A methionine on one of the target's helices sat at the centre of the site, with nanobody side chains from the framework and all three CDR loops gathered around it. The target was a PadR family transcriptional regulator from Lachnospiraceae, possibly a single domain of it. All structures and binding effects described here were computed, and none was measured at the bench.

Target sequence: MQEERDGESVNRLGFLVLSVLLANNADNRMAAMSLKEIMQTEDLDVKENTLFKKLRDYENQGYVKKGMKDGKANTFYITDDGKEFLEQNKK

Starting nanobody: QLQLVESGGGLVQAGGSMRLSCAASGSISSSVMGWHRQAPGKQRELVAAIRSDSTHYDDSVKGRFTISRDNTKNTVYLQMNSLKVEDTAVYYCARYDRGPYGGQFYWGQGTQVTVSS

Computed backbone of the complex, before any changes:
């Protein structure tokens, strides 16, 4: 069942991920969040690999970008395009 | 209340070196610290950042600039070598902390760096 599509809205996981980034002012390379940090901030009820695939998809769409490394871990931040996408889909 | 005080800016000849300092009013050991710059007619841009054991540099400064920190002095440094006229800008210290109500940025007042040919 694809409930996320009934209102022409984003996937629920994708919406929650962008919302977490926005709520943490993770909109630049310094403030970018790792997968672990995103999962600790919000219970997404998904495995880390599923979250990574969503972030990669959003990176390809320009809604997120990679930030500075946290050790060996990649980090991600929301772009202006990602903010606009999130805002258009809140309704 | 967190405060950031930059120092070390000024006038320097191209090819020269300069070290910027940023003293924080509290522990920086768990913060992401960085330096941004804003050149005339341009947007503010990240120059370098340090997070735990990780550093990041803009491509335009790699190999010339080094960010470091001294947690015992709550101070972050930007060592700038082989300076170019293009490095002329106001340099801002930035601090990012993540707390229970989200992440917050703190900014210094900025210090002018002017590189003359």

Residues were numbered sequentially along each chain, without an antibody scheme, and every mutation was in the binder. The central methionine, target Met30, lay against binder Val32, Leu46, Ala49, Ala94 and Phe105. CDR2 met the target loop running from Met68 to Gly71, while CDR3 reached target Asn24 and Asn25. Each candidate was built on the incumbent, the best design up to that point.

The first candidate combined p.Gly34Arg in CDR1 with p.Phe105Tyr in CDR3, and predicted binding was much weaker. Gly34 had only grazed target Met30, while Phe105 had rested against target Asn28, Met30 and Ala31. The variant could not be placed reliably on the target, so its contacts were unknown. A long, charged arginine may have crowded the space around Met30, though the added tyrosine hydroxyl could not be ruled out. The starting design remained the incumbent.

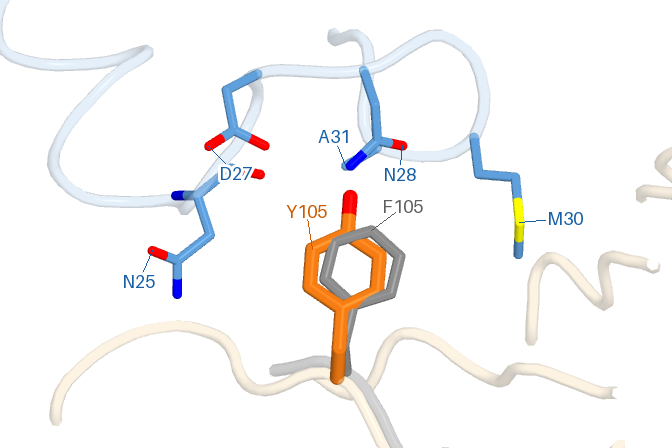
The p.Phe105Tyr variant laid onto the earlier pose near target Asn28, Met30 and Ala31, with the old side chain gray, the new one orange and target residues blue. Each close-up shows one of several predicted models, with close polar atoms joined by dashes; only those that persist from model to model count as bonds in the text.

Three CDR2 mutations, p.Arg51Ser, p.Asp53Thr and p.His56Tyr, made predicted binding stronger. Arg51 had formed a salt bridge with target Glu37 and a hydrogen bond to the target's Ala32 backbone, whereas serine merely brushed target Met68 and Lys69. Binder Arg98 took over the Ala32 bond. Thr53 bonded to the backbone of target Gly71, where aspartate had made no steady contact, and Tyr56 kept histidine's packing against target Arg29 and Met68. A closer fit to the target loop plausibly outweighed the lost salt bridge. All three mutations were carried forward.

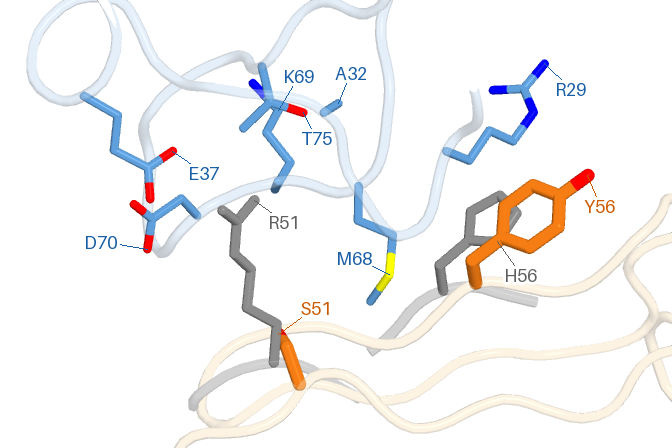
Mutations p.Arg51Ser and p.His56Tyr, with target Arg29, Ala32, Glu37 and Met68.

With p.Gly34Leu in CDR1 and p.Gly103Ala in CDR3, predicted binding became far weaker. In the incumbent, Gly34 lay at the edge of target Met30, and the Gly103 backbone hydrogen-bonded to target Asn25. No dependable pose emerged for the candidate. Glycine fits tight spaces and unusual backbone angles, so either replacement could have been responsible.

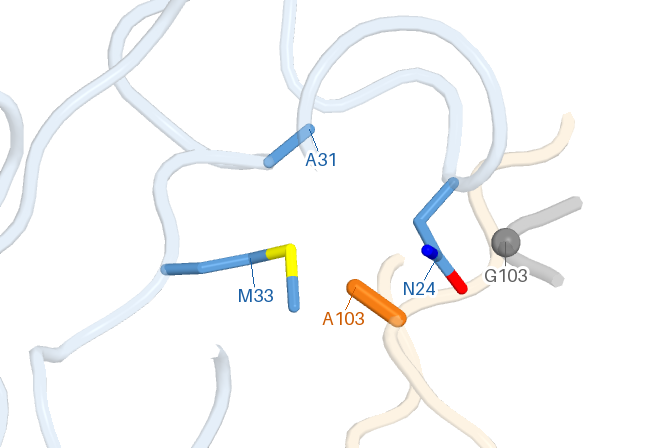
Mutation p.Gly103Ala, with target Asn24, Ala31 and Met33.

A candidate carrying p.Ser31Asp, p.Thr55Pro and p.Tyr96Phe, one in each CDR, had weaker predicted binding. Binder position 31 made no steady contact in either form. Lacking the hydroxyl, Phe96 lost the bond to the target's Asn24 backbone but packed against target Met30 and Ala31. Pro55 gave up a faint touch on target Met68, and nearby Thr53 and Ser54 lost their bonds to target Gly71 and Lys69, respectively. That pattern suggested that proline had distorted CDR2.

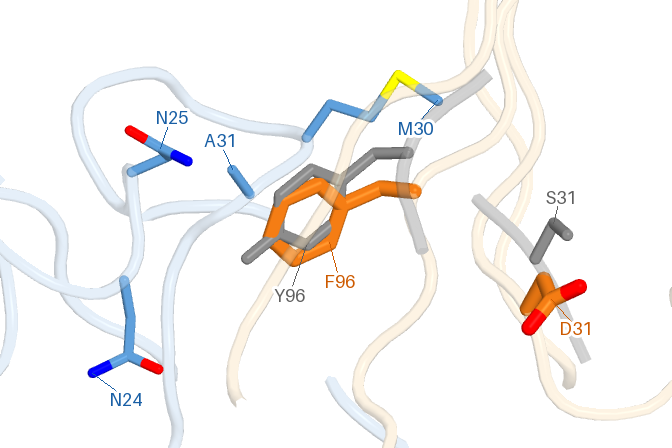
Mutations p.Tyr96Phe and p.Ser31Asp, with target Asn24, Asn25, Met30 and Ala31.

On its own, p.Val32Met in CDR1 weakened predicted binding. The longer side chain kept valine's contact with target Met30 and also reached target Met68. However, binder Tyr96 and Gly103 lost their hydrogen bonds to target Asn24 and Asn25, and Ser54 stopped packing against target Lys69. Extra bulk at the centre seemed to have loosened the contacts on either side.

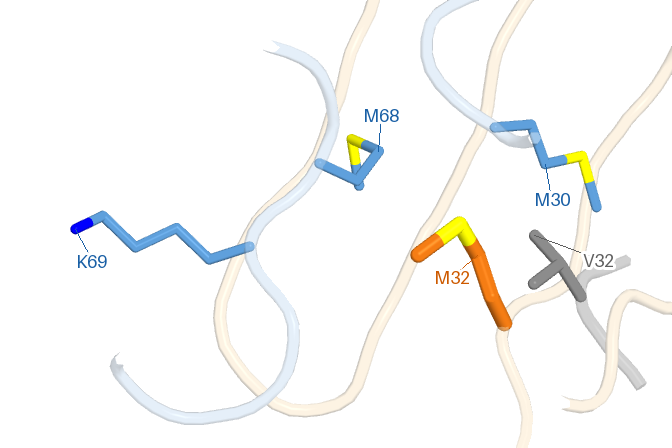
Mutation p.Val32Met, with target Met30, Met68 and Lys69.

Next came p.Val32Tyr, p.Thr55Leu and p.Gly102Gln, for which predicted binding was weaker. Tyr32 left target Met30 to lie against Met68 and bond to the Lys69 backbone, while binder positions 55 and 102 remained marginal. Binder Arg98 gained a salt bridge with target Asp70, yet the CDR3 bonds to target Asn24 and Asn25 disappeared again. The resemblance to p.Val32Met pointed to size at position 32 as a likely cause.

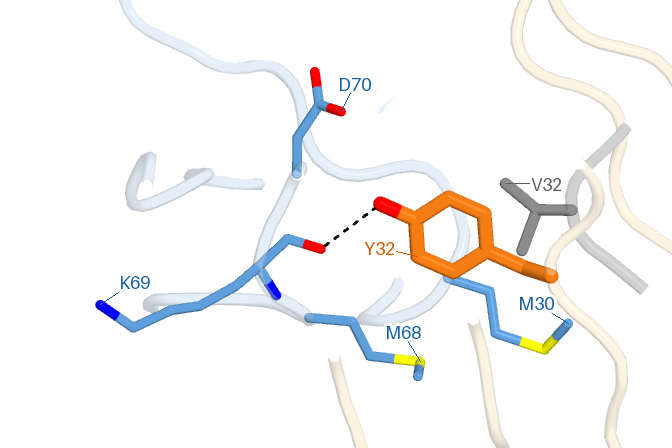
Mutation p.Val32Tyr, with target Met30, Met68, Lys69 and Asp70.

Pairing p.Tyr96Phe with p.Phe105Met in CDR3 gave stronger predicted binding. Phe96 stayed against target Ala31, and the bond tyrosine had made to the target's Asn24 backbone passed to binder Arg98, which released target Ala32. Met105 touched only target Met30, where phenylalanine had also covered Asn28 and Ala31. The contacts did not clearly explain the gain, although a flexible methionine may have settled more easily beside Phe96. This candidate became the incumbent, suggesting that the earlier loss with Phe96 had depended on its companion mutations.

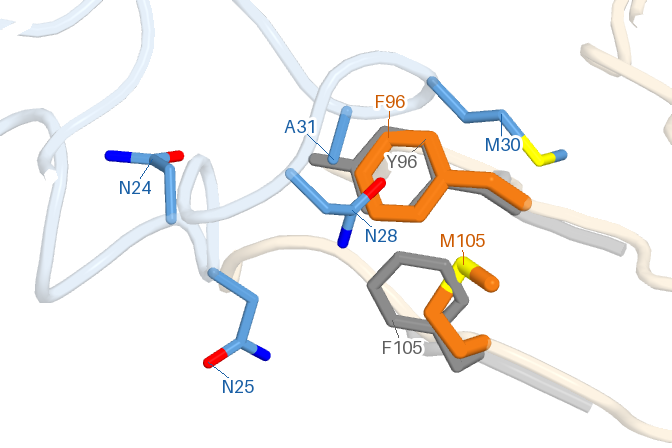
Mutations p.Tyr96Phe and p.Phe105Met, with target Asn24, Asn28, Met30 and Ala31.

After p.Thr53Phe, p.Thr55Val and p.Phe96His, predicted binding was weaker. In the new incumbent, Thr53 hydrogen-bonded to target Asp70 and the Gly71 backbone, but phenylalanine could only lean on those residues. Binder Ser54 also lost its bonds to that loop, and Val55 stayed peripheral. His96 added a bond to the target's Met30 backbone, apparently too little to offset the loosening of CDR2.

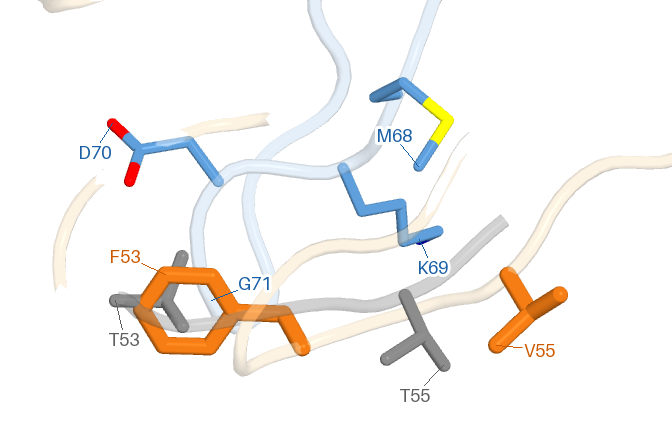
Mutations p.Thr53Phe and p.Thr55Val, with the target loop from Met68 to Gly71.

The combination of p.Tyr56Asn, p.Phe96Tyr and p.Arg98Met led to weaker predicted binding. The smaller Asn56 kept target Met68 but no longer reached Arg29. Arg98 had bonded to the backbones of target Asn24 and Ala31 and lain against target Met33, whereas Met98, with no side-chain donor, simply packed against Asn24. Tyr96 recovered its Asn24 bond, and binder Asp58 formed a salt bridge with target Arg29. These gains apparently fell short of the losses, which included CDR2 bonds to target Lys69 and Gly71.

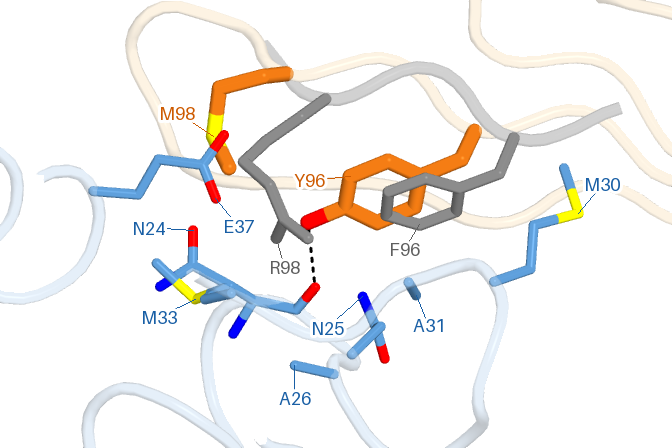
Mutations p.Arg98Met and p.Phe96Tyr, with target Asn24, Ala31, Met33 and Glu37.

The single mutation p.Thr55Ile left predicted binding about the same. Isoleucine, like threonine, only skimmed target Met68. Both side chains branch close to the backbone, and exchanging a polar one for a greasy one seemed to matter little at this fringe of CDR2. The incumbent kept its threonine.

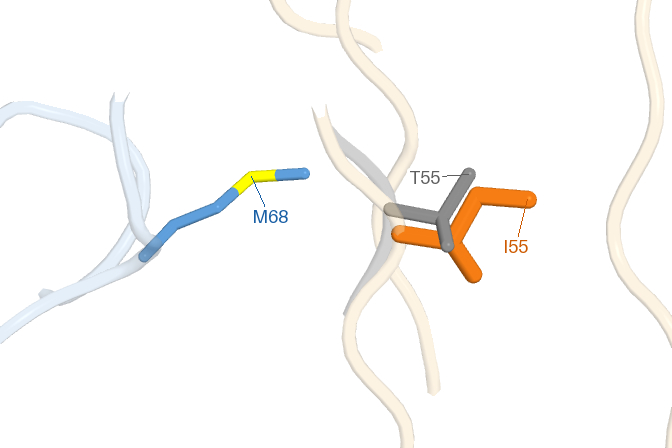
Mutation p.Thr55Ile beside target Met68.

Together, p.Ala49Met and p.Ser54Gln in CDR2 made predicted binding much weaker. Ala49 had rested against target Met68, and methionine spread onto Arg29 and Met30 as well. Gln54 packed against target Met68 and Lys69 but lacked serine's bonds to the Lys69 and Gly71 backbones. Binder Arg98 also shifted its bond from target Asn24 to Ala32. Glutamine was probably too long to reproduce serine's geometry, though crowding by Met49 may have contributed.

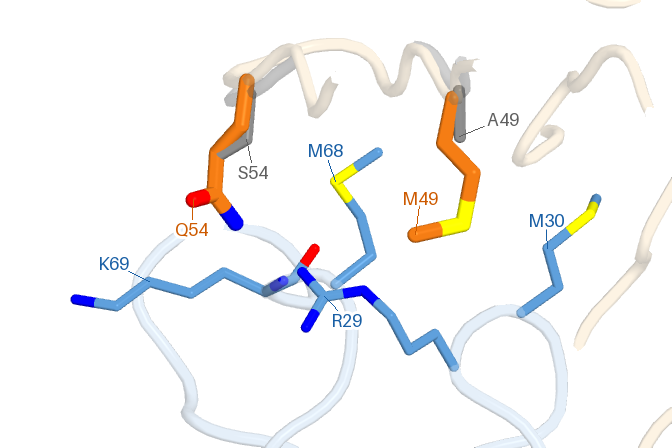
Mutations p.Ser54Gln and p.Ala49Met, with the old binder laid onto the new pose near target Arg29, Met30, Met68 and Lys69.

When p.Phe96Gln was tried alone, predicted binding was weaker. Glutamine kept the contact with target Ala31 and added Met30, while binder Arg98 again traded target Asn24 for Ala32. A polar amide was presumably a poorer partner than a phenyl ring for this nonpolar patch, even though it touched more of it.

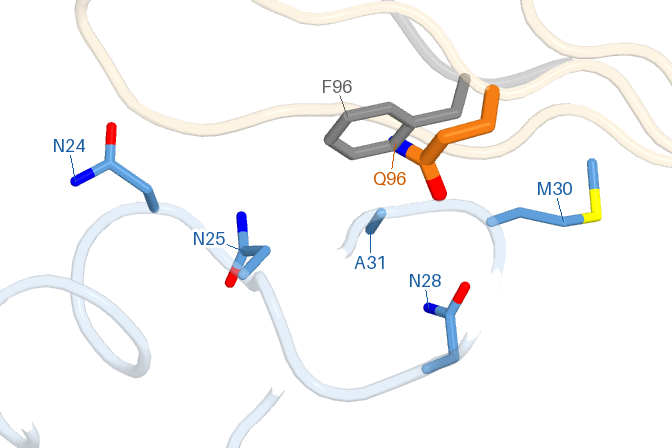
Mutation p.Phe96Gln, with target Asn24, Met30 and Ala31.

For the candidate with p.Gly34Ile, p.Ala49Gly and p.Arg98Lys, predicted binding was far weaker. The mutations added bulk beside target Met30, removed the methyl group that met target Met68, and replaced the arginine that bonded to target Asn24 and Ala31. Without a trustworthy pose, their effects could not be traced. Still, every candidate that replaced binder Gly34 had ended this way, hinting that the position had little room for a side chain.

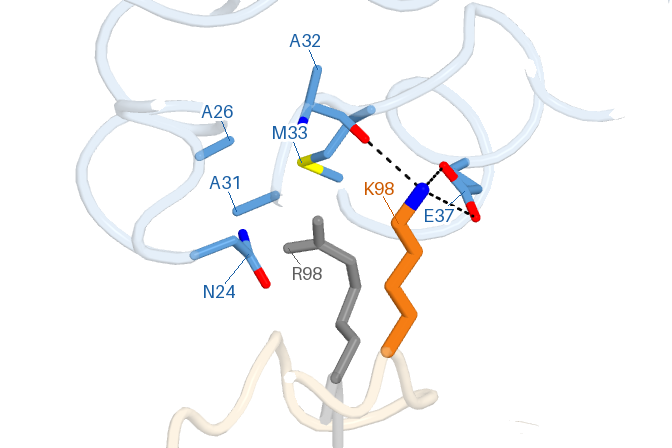
Mutation p.Arg98Lys, with target Asn24, Ala31, Ala32 and Met33.

Two leucine substitutions, p.Val32Leu and p.Phe96Leu, produced much weaker predicted binding. Leu32 reached target Met68 in addition to Met30. Leu96 moved from target Ala31 to Met30, leaving binder Met105 to cover Ala31. In CDR2, Thr53 lost its bonds to target Asp70 and Gly71, and Ser54 its bond to target Lys69. Since both positions stayed hydrophobic, side-chain shape appeared to matter for seating the neighbouring loop.

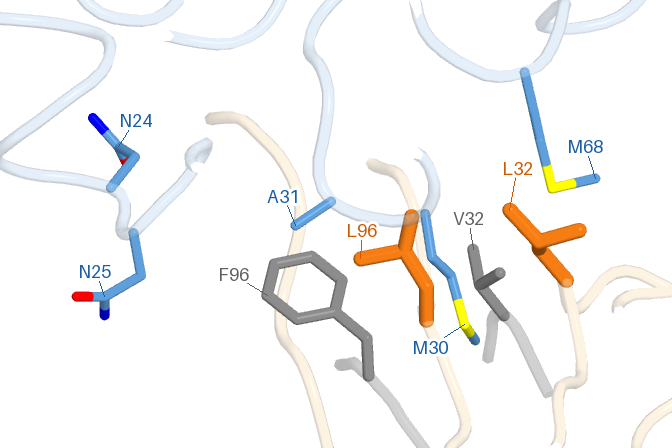
Mutations p.Phe96Leu and p.Val32Leu, with target Met30, Ala31 and Met68.

Introducing p.Met33Ser, p.Ser54Phe and p.Gly103Gln weakened predicted binding greatly. The binder's Met33 had scarcely met target Met30, but Ser54 had bonded to target Lys69 and Gly71, and Gly103 to target Asn25. The modelled complex was too uncertain to interpret. Loss of the serine hydroxyl, a stiffer CDR3 or disturbed packing within the nanobody were all possible reasons.

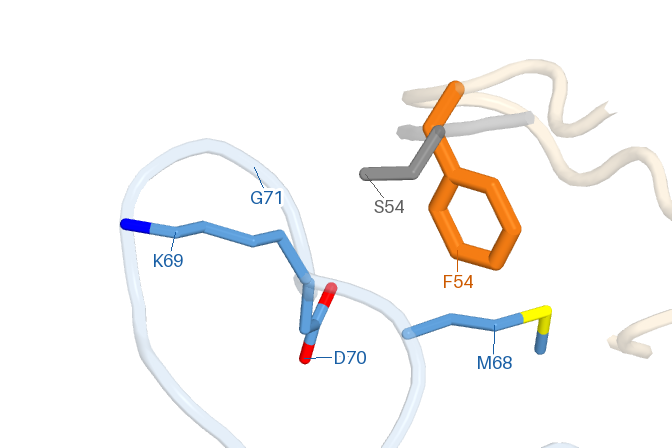
Mutation p.Ser54Phe, with target Met68, Lys69, Asp70 and Gly71.

With p.Val32Trp and p.Thr53Ile, predicted binding came out far weaker. Trp32 lay against target Met68 and Asp70 instead of Met30, and the binder shifted on the target. Ile53, lacking threonine's hydroxyl, made no steady contact. Binder Tyr56 gained a bond to target Arg29, but Ser54 and Arg98 lost theirs to target Lys69 and Asn24. The large indole ring probably could not fit where valine had been.

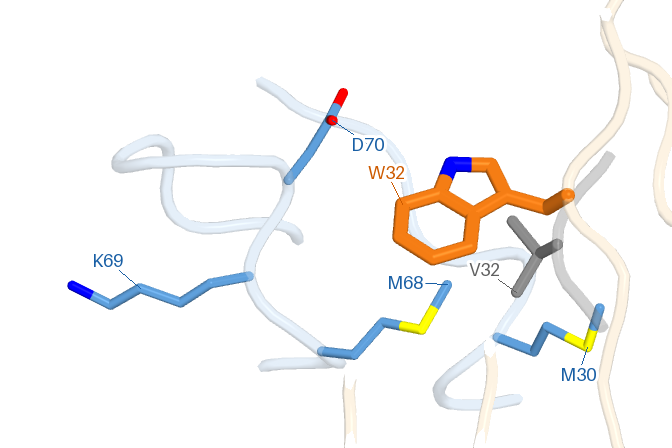
Mutation p.Val32Trp, with target Met30, Met68, Lys69 and Asp70.

A lone CDR3 mutation, p.Tyr101Asp, strengthened predicted binding. Tyrosine had made no steady contact, and aspartate came only just within reach of target Ala23, so direct contacts did not account for the result. An effect on loop shape or longer-range electrostatics was conceivable. The mutation was kept.

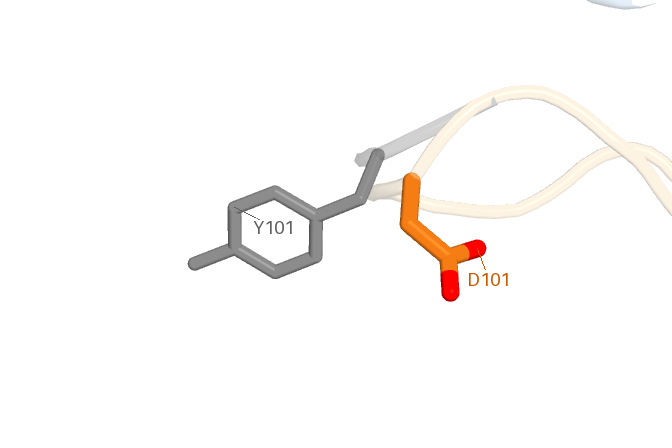
Mutation p.Tyr101Asp, with no target residue near enough to be drawn.

That candidate was the best overall, carrying p.Arg51Ser, p.Asp53Thr, p.His56Tyr, p.Tyr96Phe, p.Tyr101Asp and p.Phe105Met. Its predicted binding was much stronger than that of the starting design, and its interface was modelled with confidence.

Final nanobody: QLQLVESGGGLVQAGGSMRLSCAASGSISSSVMGWHRQAPGKQRELVAAISSTSTYYDDSVKGRFTISRDNTKNTVYLQMNSLKVEDTAVYYCARFDRGPDGGQMYWGQGTQVTVSS

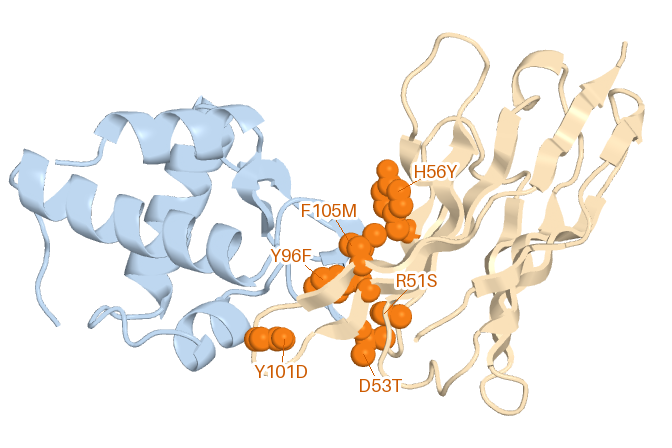
The whole final complex, with the target pale blue, the binder pale orange and the side chains that differ from the start as orange spheres.

Taken together, the predictions favored a compact nonpolar cradle for target Met30, formed by binder Val32, Leu46 and Ala94, with Phe96 against target Ala31, Ala49 against target Met68, and Tyr56 across target Arg29 and Met68. Around this core they favored hydrogen bonds, largely to the target's backbone. In CDR2, the short hydroxyl side chains of Thr53 and Ser54 suited the target loop from Lys69 to Gly71. In CDR3, Arg98 supplied donors for target Asn24 and Ala31, and the Gly103 backbone met target Asn25. Binder Ser51 and Met105 were favored only as parts of combinations, Asp101 helped by itself for unclear reasons, and position 55 tolerated isoleucine.

The predictions disfavored enlarging binder Val32 or placing glutamine at position 96. They also went against bulky residues at positions 53 and 54 and replacements of Gly34, Ala49, Arg98 or Gly103, although those changes were only tried alongside others. Added packing at the centre repeatedly came with lost hydrogen bonds at the rim and weaker predicted binding, so the favored side chains were those that covered the target's Met30 and Met68 while leaving CDR2 and CDR3 seated.